The binder covered a mixed surface on [ribosomal protein bS18]-alanine N-acetyltransferase from Glaciecola sp., where a helix, several strands and nearby loops placed hydrophobic side chains among charged ones.

Target sequence: MLMLTVELLQVDDFDRAYAVFNKVTSTNWTYSLFMQSAIKGHSVVAKKDDQVVGYCICSKVLDELSIEDIAVSKDFLRQGVAKEMLTFLANQSIDWQVNSILLEVRRSNKPARNLYKRSGFELVAERKAYYPAYKGAEKEDALVLKYLVA

Starting binder: SERSARIYRRALEVLGQLGRRPFDPSELDRVPPAEIEEIRDYLESELGRIALALREGNLDQAEFFLDRMERQAARVLRRAAERAVEQARAEERR

The two are predicted to dock like this:
């Protein structure tokens, strides 16, 4: 039985976290861009034993934490990995004096939207034509979701 | 490229407009210097990501970061001003 842990992302985790990024996203971040986003000190990594199975890239400004990217290795989907990372961030936000966690999600991403709703995130705004279009002329709308830290 | 130059010029415009903004600059007078410094560090970090994306030819991602920075920077500045007012009210009640 492999134990799931969530930790602050350290420099030693970068290569393994980037390997998950490359396998699960179609985005075109280079290693340099990924590392520059991850090095800010508020990102987390999910591990089963010593294997990195997910990550969450975050930035913090004042009392707000923004989730910029979150991913789980395909082999570990539906095992509570993303939920555990969100729970860890909510708990860590108390130590960071963060009052709210923010994210933006594609309108069409129903699985992520359902996860965020069950995790206590609420819709606070919609942004039309926010995400780049896929195969079409139109950009896709974004939903802005917010979690109030207790 | 021409698109790269447009994105960069827009980033400079966004930064310039933050100094003129939708709120009274005097609202920042009570913001602690450490919070102003944190906001400055955030903006510099975001510009660094935009510049890196541009250098690597990832123009869609550069534009995405710029759109986000424009909105987040305005919100963060307003939040700093709000926090300063909250702090002043708390001090007056002591």
């Amino acid at each position: 039985m492999l134990m799931l842990t969530v930790e602050l992302l350290q420099v030693d985790d970068f290569d393994r976290a980037y390997a998950v990024f490359n396998k699960v996203t179609s985005t075109n971040w280079t290693y340099s861009l990924f590392m520059q986003s991850a090095i800010k000190g508020h990102s987390v990594v999910a591990k089963k034993d010593d294997q990195v199975v997910g990550y969450c890239i975050c930035s913090k400004v004042l009392d707000e934490l923004s989730i910029e990217d979150i991913a789980v290795s395909k082999d570990f989907l539906r095992q509570g990995v993303a939920k555990e990372m969100l729970t860890f961030l909510a708990n860590q936000s108390i130590d960071w004096q963060v009052n709210s966690i923010l994210l933006e999600v594609r309108r069409s991403n129903k699985p992520a939207r359902n996860l965020y709703k069950r995790s206590g995130f609420e819709l606070v705004a919609e942004r039309k034509a926010y995400y780049p279009a896929y195969k079409g002329a139109e950009k896709e709308d974004a939903l802005v979701l917010k979690y109030l830290v207790a | 490229s021409e698109r790269s130059a447009r994105i960069y010029r827009r980033a400079l415009e966004v930064l310039g407009q933050l100094g003129r903004r939708p709120f009274d600059p005097s609202e920042l007078d009570r913001v602690p210097p450490a919070e102003i410094e944190e906001i400055r560090d955030y903006l510099e970090s975001e510009l660094g990501r935009i510049a890196l994306a541009l250098r690597e030819g990832n123009l869609d991602q550069a534009e995405f970061f710029l759109d986000r920075m424009e909105r987040q920077a305005a919100r963060v500045l307003r939040r700093a001003a709000e926090r300063a007012v909250e702090q002043a009210r708390a001090e007056e009640r002591r």

The binder's second and third helices lay across this surface, reaching from the target's W29 and L33 to its V61 and L62, with Y130 along one side. All structures and binding outcomes were computed by a predictive model, not measured. Each mutant was made from the current lead, initially the starting binder, and compared with it. Every change was in the binder.

## Mutant 1

Y42N/E56Q/V76H/R79I altered both interface helices. Y42 and V76 had rested against the target's V61, V76 also against L62. E56 had hydrogen-bonded to target T30, and R79 had paired with target D63. The changes left the predicted interaction essentially alone and were not kept. N42 and H76 still met V61, Q56 bonded to the target's T30 and S32, H76 bonded to its E64, and I79 lay against L62 and E64. These new contacts may have offset the lost salt bridge.

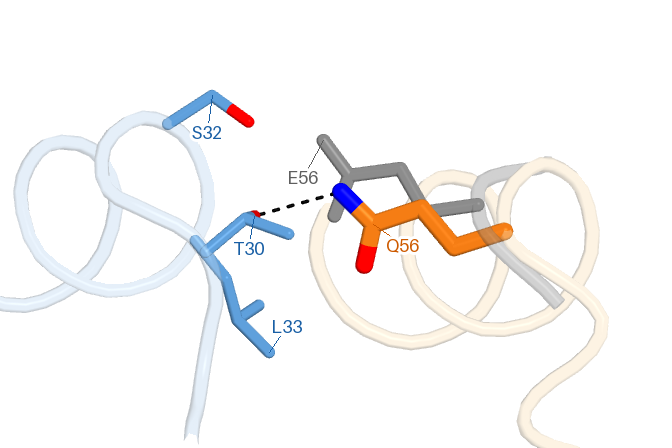
E56Q near target T30, S32 and L33, with the old side chain gray, the new one orange and target residues blue. The close-ups each come from a single predicted structure, whose polar contacts are dashed; the text goes by what most predictions agree on, which may be fewer bonds.

## Mutant 2

In E56Y/Q61I/F65Y/A80W, the replaced E56 and Q61 had hydrogen-bonded to the target's T30 and W29, respectively. F65 had covered target W29 and L33, and A80 had grazed L62. The binder's predicted hold loosened greatly. Y56 and W80 found no stable partner, I61 left W29, and Y65 retained only L33. Losing the contacts around W29 and T30 was a likely cause, though no change was tested alone.

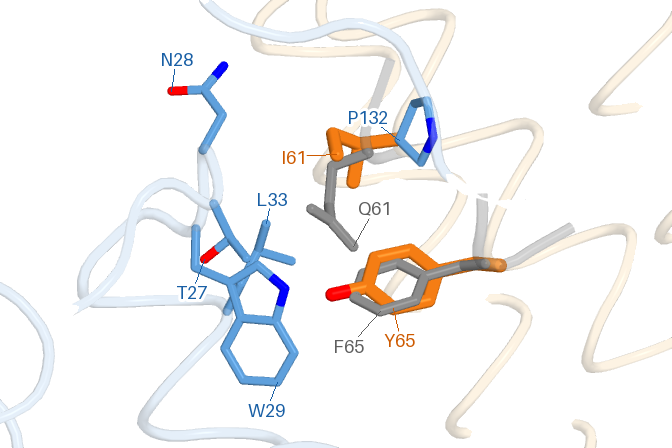
Q61I and F65Y with target T27, N28, W29, L33 and P132.

## Mutant 3

E38D/I39P/Y42W/R49Q fell entirely in helix 2. E38, I39 and Y42 had engaged the target's K60–L62 stretch, and R49 its L33, Q36, S37 and E68. This variant was predicted to bind far worse. The binder adopted a different pose, with W42 bonded to target Y130, Q49 beside R127 and K128, and D38 and P39 out of contact. Proline lacks the backbone NH that a helix uses for hydrogen bonding, so I39P was a plausible culprit.

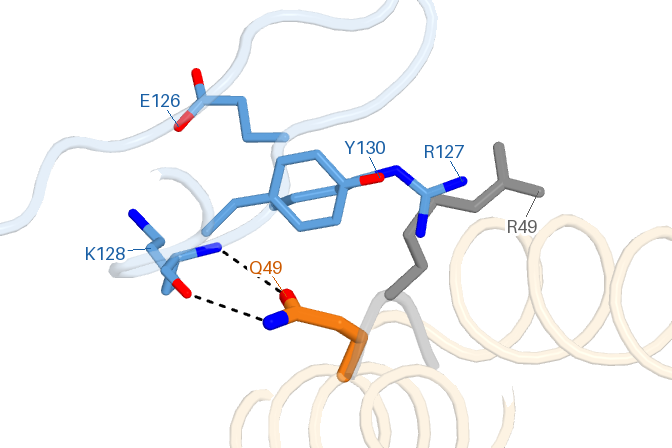
R49Q with target E126, R127, K128 and Y130, the old binder overlaid on the new pose.

## Mutant 4

Y42H/V76A shrank two side chains that had met the target's V61, the valine also touching L62. The pair strengthened the predicted interaction, and this mutant became the current lead. H42 remained against V61, A76 only brushed V61 and L62, and the binder's R79 gained contact with target E64. Smaller residues may have let the helices settle more comfortably over this ridge, but the contacts did not clearly explain the gain.

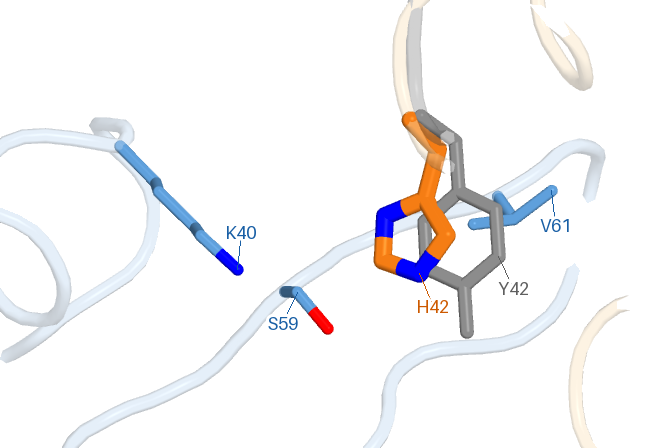
Y42H with target K40, S59 and V61.

## Mutant 5

Next came V31I/E35D/E38D/R49L. V31 had sat in a loop off the interface, E35 and E38 had touched target L62, and E38 had also paired with K60. R49 had contacted the target's L33, Q36, S37 and E68, close to the positive K40. The modelled hold tightened, and all four changes passed into the current lead.

Both aspartates stayed on L62, and D38 kept the hydrogen bond to its backbone while giving up K60. L49 lay against Q36, and I31 made no lasting contact. Leucine favors helices and removed a positive charge near K40, which may have helped, although the binder's R68 now approached that lysine.

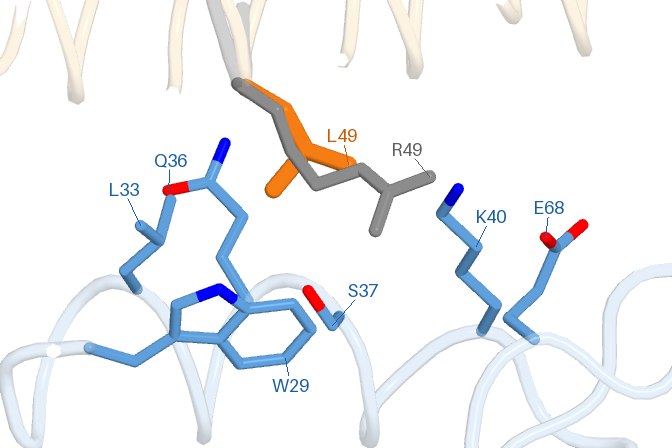
R49L with target W29, L33, Q36, S37, K40 and E68.

## Mutant 6

L12E/R89A replaced residues in helices 1 and 3 that had no steady contact with the target. Predicted binding was about equal, and the current lead stood. Neither new side chain engaged the target, which probably explained the indifference.

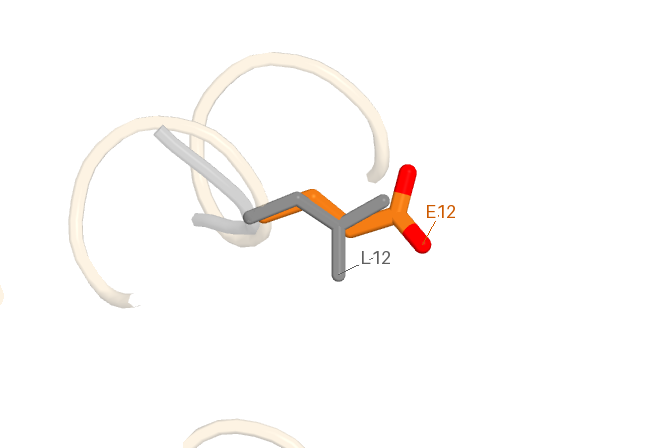
L12E, with no target residue near enough to be drawn.

## Mutant 7

D38E/G48A/Q72S/Q87A restored the original residue at 38 alongside three other changes. D38 had held target L62, G48 had skimmed Q36, Q72 had hydrogen-bonded to target E68, and Q87 had been free. The computed interaction stayed much the same, and nothing was carried forward. E38 regained the salt bridge to K60, S72 lost E68, and the alanines added little. Either the gain and loss cancelled or neither mattered much.

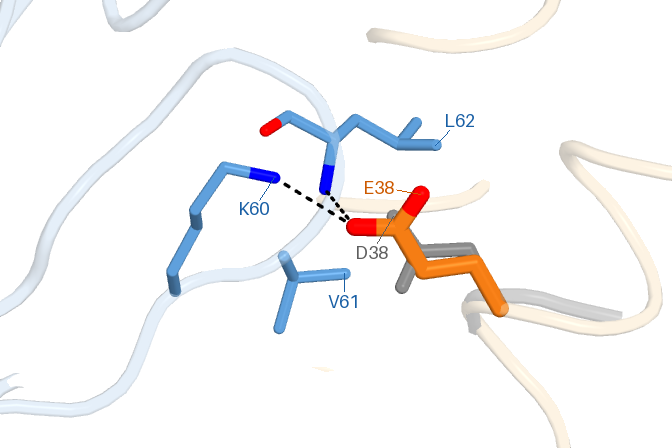
D38E with target K60, V61 and L62.

## Mutant 8

L49Y/L52Q/R68V/R71W changed the center of the interface. The leucines had lain along the target's S32–Q36 helix, R68 had paired with target E68, and R71 had paired with E104 while touching R127 and Y130. The predicted hold became much looser. Y49 still met Q36 and W71 met target R127 and V144, but Q52 and V68 hardly reached the target, and the binder's F65 lost L33. Poorer hydrophobic cover of L33, together with the loss of the salt bridges, probably contributed.

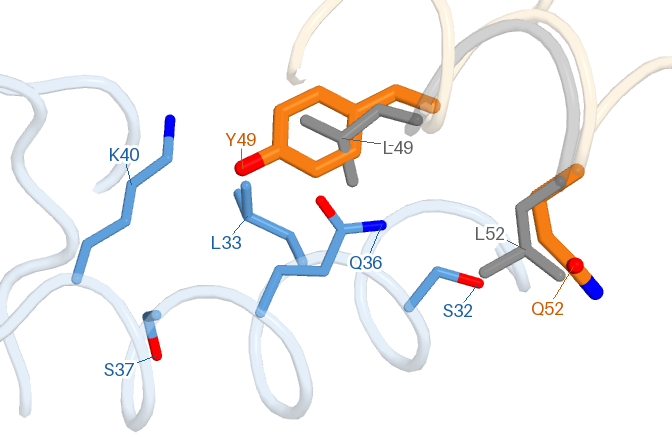
L49Y and L52Q with target S32, L33, Q36, S37 and K40.

## Mutant 9

F64Y/A73N added polar groups to helix 3, where F64 had leaned on target Y130 and A73 had had no target partner. The variant was expected to bind about as well as the current lead, which remained in place. Neither new residue made steady contact, suggesting that the ring's contact with Y130 was dispensable.

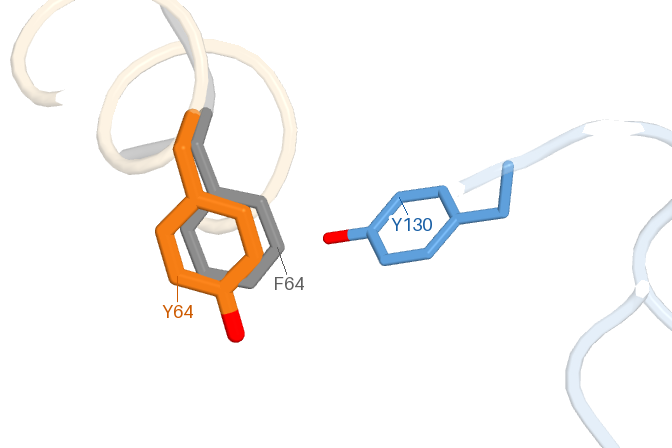
F64Y with target Y130.

## Mutant 10

G48E/R55S altered helix 2, where G48 had lightly touched target Q36 and R55 had made no lasting contact. The changes had little effect on the predicted interaction and were set aside. E48 still only grazed Q36 and S55 remained free, so both positions seemed peripheral.

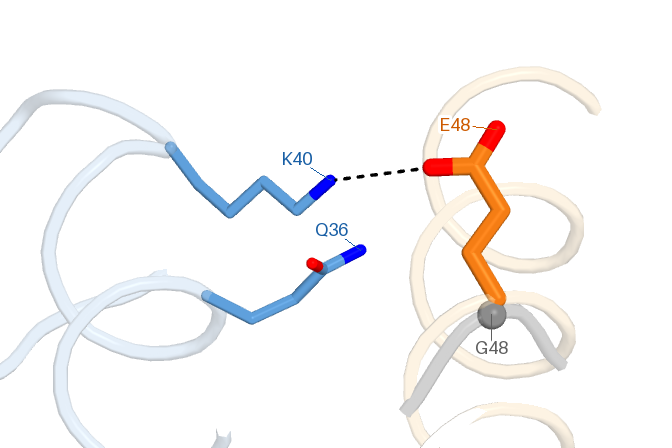
G48E with target Q36 and K40.

## Mutant 11

In I39W/Q61M/R71E/R83K, the old I39 and R83 had flanked target L62, with R83 also paired to D63. Q61 had bonded to target W29, and R71 to E104 and Y130. The modelled hold loosened sharply. W39 and K83 were barely in contact, and the binder's D38 no longer rested against L62. M61 touched W29 without a hydrogen bond. E71 formed a salt bridge with target R127, but this apparently could not compensate for the losses around L62 and W29.

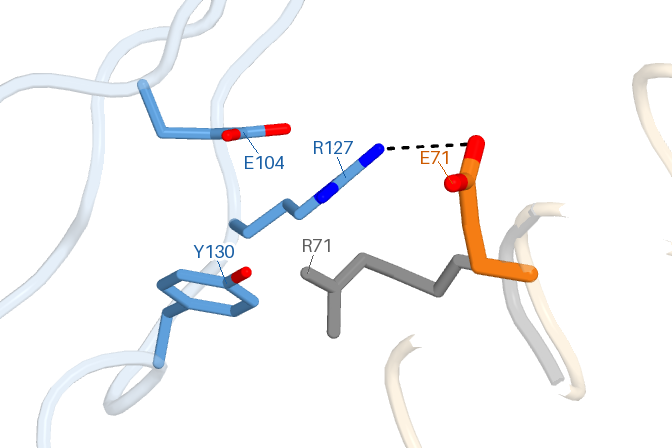
R71E with target E104, R127 and Y130.

## Mutant 12

I39V/R71I trimmed the isoleucine that had touched target L62 and replaced the arginine that had paired with E104. Predicted binding was roughly equal, so the current lead was retained. V39 stayed on L62, and I71 lay against the target's R127 and Y130. The E104 salt bridge therefore seemed expendable, perhaps because removing the arginine also relieved repulsion from R127.

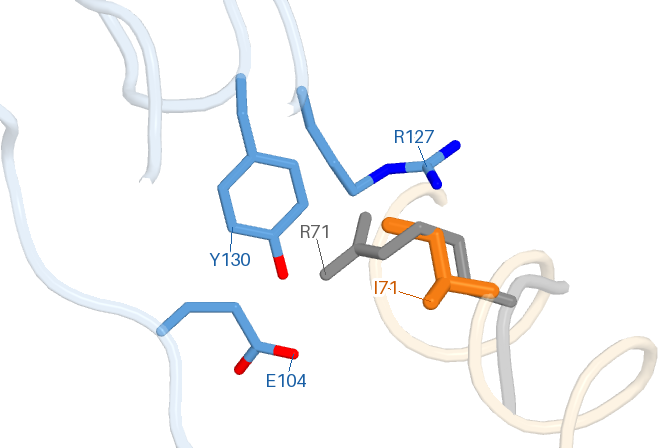
R71I with target E104, R127 and Y130.

## Mutant 13

G48L/R71Y put larger uncharged groups in place of a glycine beside target Q36 and the arginine among E104, R127 and Y130. The computed interaction hardly shifted, and neither change was adopted. L48 only brushed Q36, while Y71 rested against R127. Position 71 again appeared able to manage without a charge.

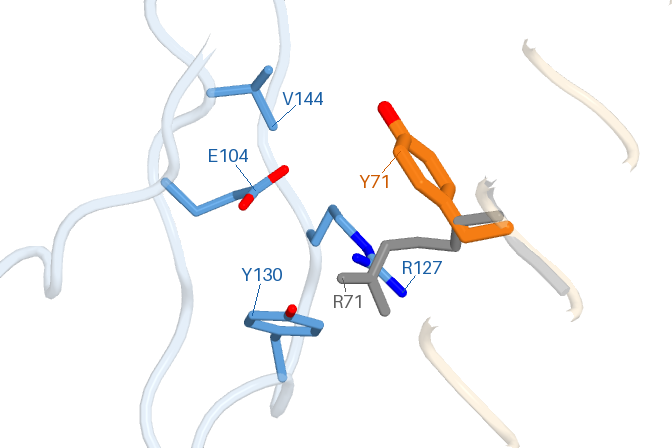
R71Y with target E104, R127, Y130 and V144.

## Mutant 14

D35S/I39L/D67K/R79K replaced three residues that had contacted target L62, along with the unengaged D67. R79 had also touched target E64 and paired with D63. The predicted hold was far weaker. K79 formed salt bridges to both D63 and E64, and K67 stayed free. However, S35, L39, K79 and the unchanged D38 all largely or wholly withdrew from L62, and the D38 backbone hydrogen bond was lost. Enclosing this leucine seemed to matter more than pairing nearby charges.

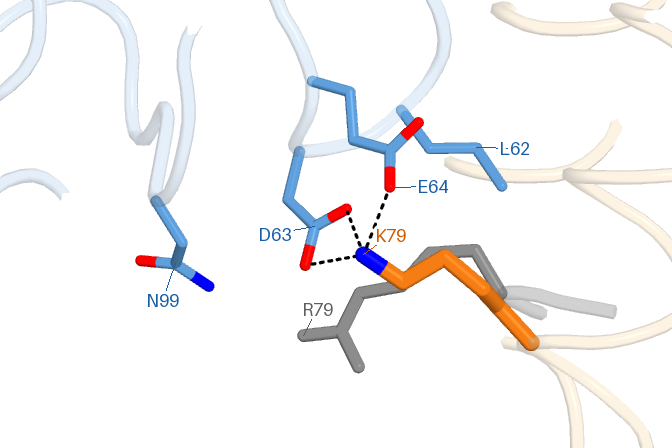
R79K with target L62, D63, E64 and N99.

## Mutant 15

Y8H/F64Y combined a change in helix 1, away from the target, with replacement of the phenylalanine on target Y130. The variant was predicted to bind about equally and was not retained. Neither H8 nor Y64 held a target contact, consistent with mutant 9.

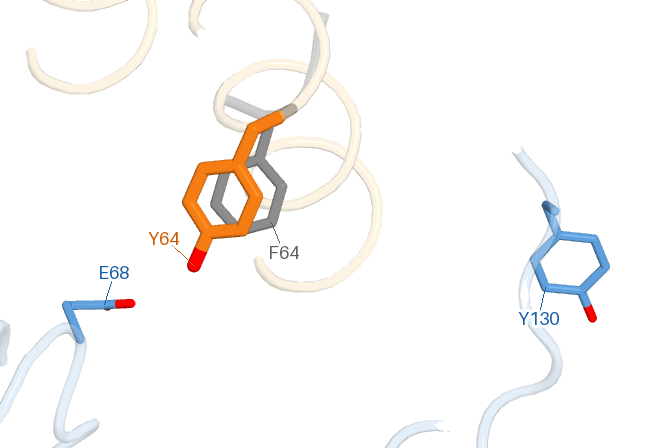
F64Y with target E68 and Y130.

## Mutant 16

E27R/F64Y reversed the charge of a loop residue with no target partner and again replaced the ring on target Y130. The predicted interaction was left much as it was, and the current lead stayed. R27 and Y64 made no steady contact. The binder's D67 gained a salt bridge to target R127, without evident benefit.

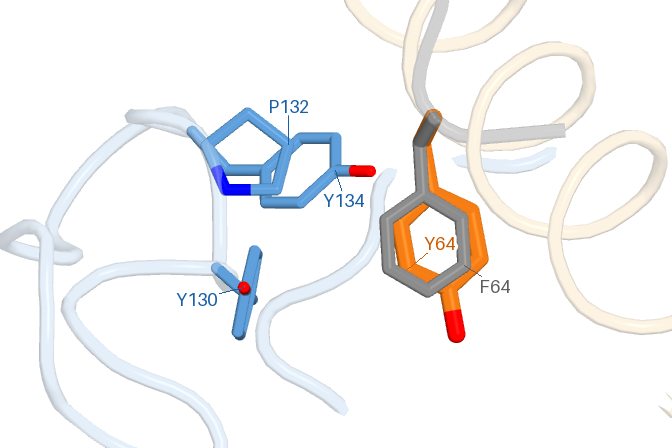
F64Y with target Y130, P132 and Y134.

## What the predictions favored

The best design was mutant 5, which carried V31I/E35D/E38D/Y42H/R49L/V76A. It had a confidently modelled interface and was predicted to bind better than the starting binder.

Final binder: SERSARIYRRALEVLGQLGRRPFDPSELDRIPPADIEDIRDHLESELGLIALALREGNLDQAEFFLDRMERQAARALRRAAERAVEQARAEERR

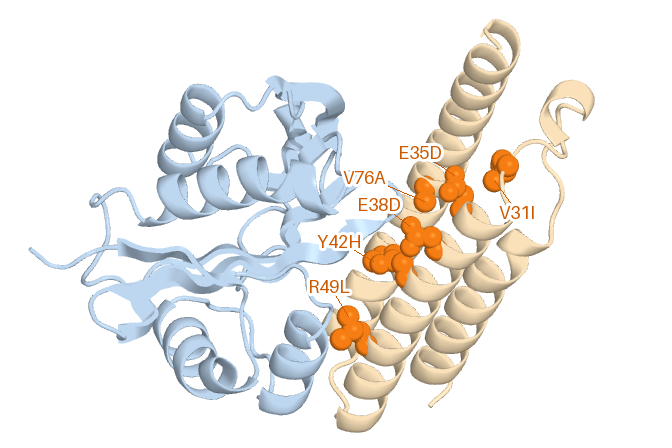
The final complex, with the target pale blue, the binder pale orange and side chains that differ from the start as orange spheres.

The predictions favored a binder that enclosed the target's V61 and L62. This meant a β-branched isoleucine or valine at binder position 39, an aspartate or glutamate at 38 bonded to the L62 backbone, and histidine at 42 combined with alanine at 76. D35, R79 and R83 completed the enclosure, the arginines also pairing with target D63. At the other end, the favored design covered the target's W29, L33 and Q36 with hydrophobic L49, L52 and F65, while Q61 and E56 hydrogen-bonded to W29 and T30. Binder R68 and R75 met the target's E68 and E64.

Binder positions 48, 64 and 71 tolerated substitution, and extra salt bridges brought no clear predicted gain. The predictions argued against proline, tryptophan or leucine at 39, loss of the hydrogen bond at 61, and a polar residue at 52, although each appeared only alongside other changes.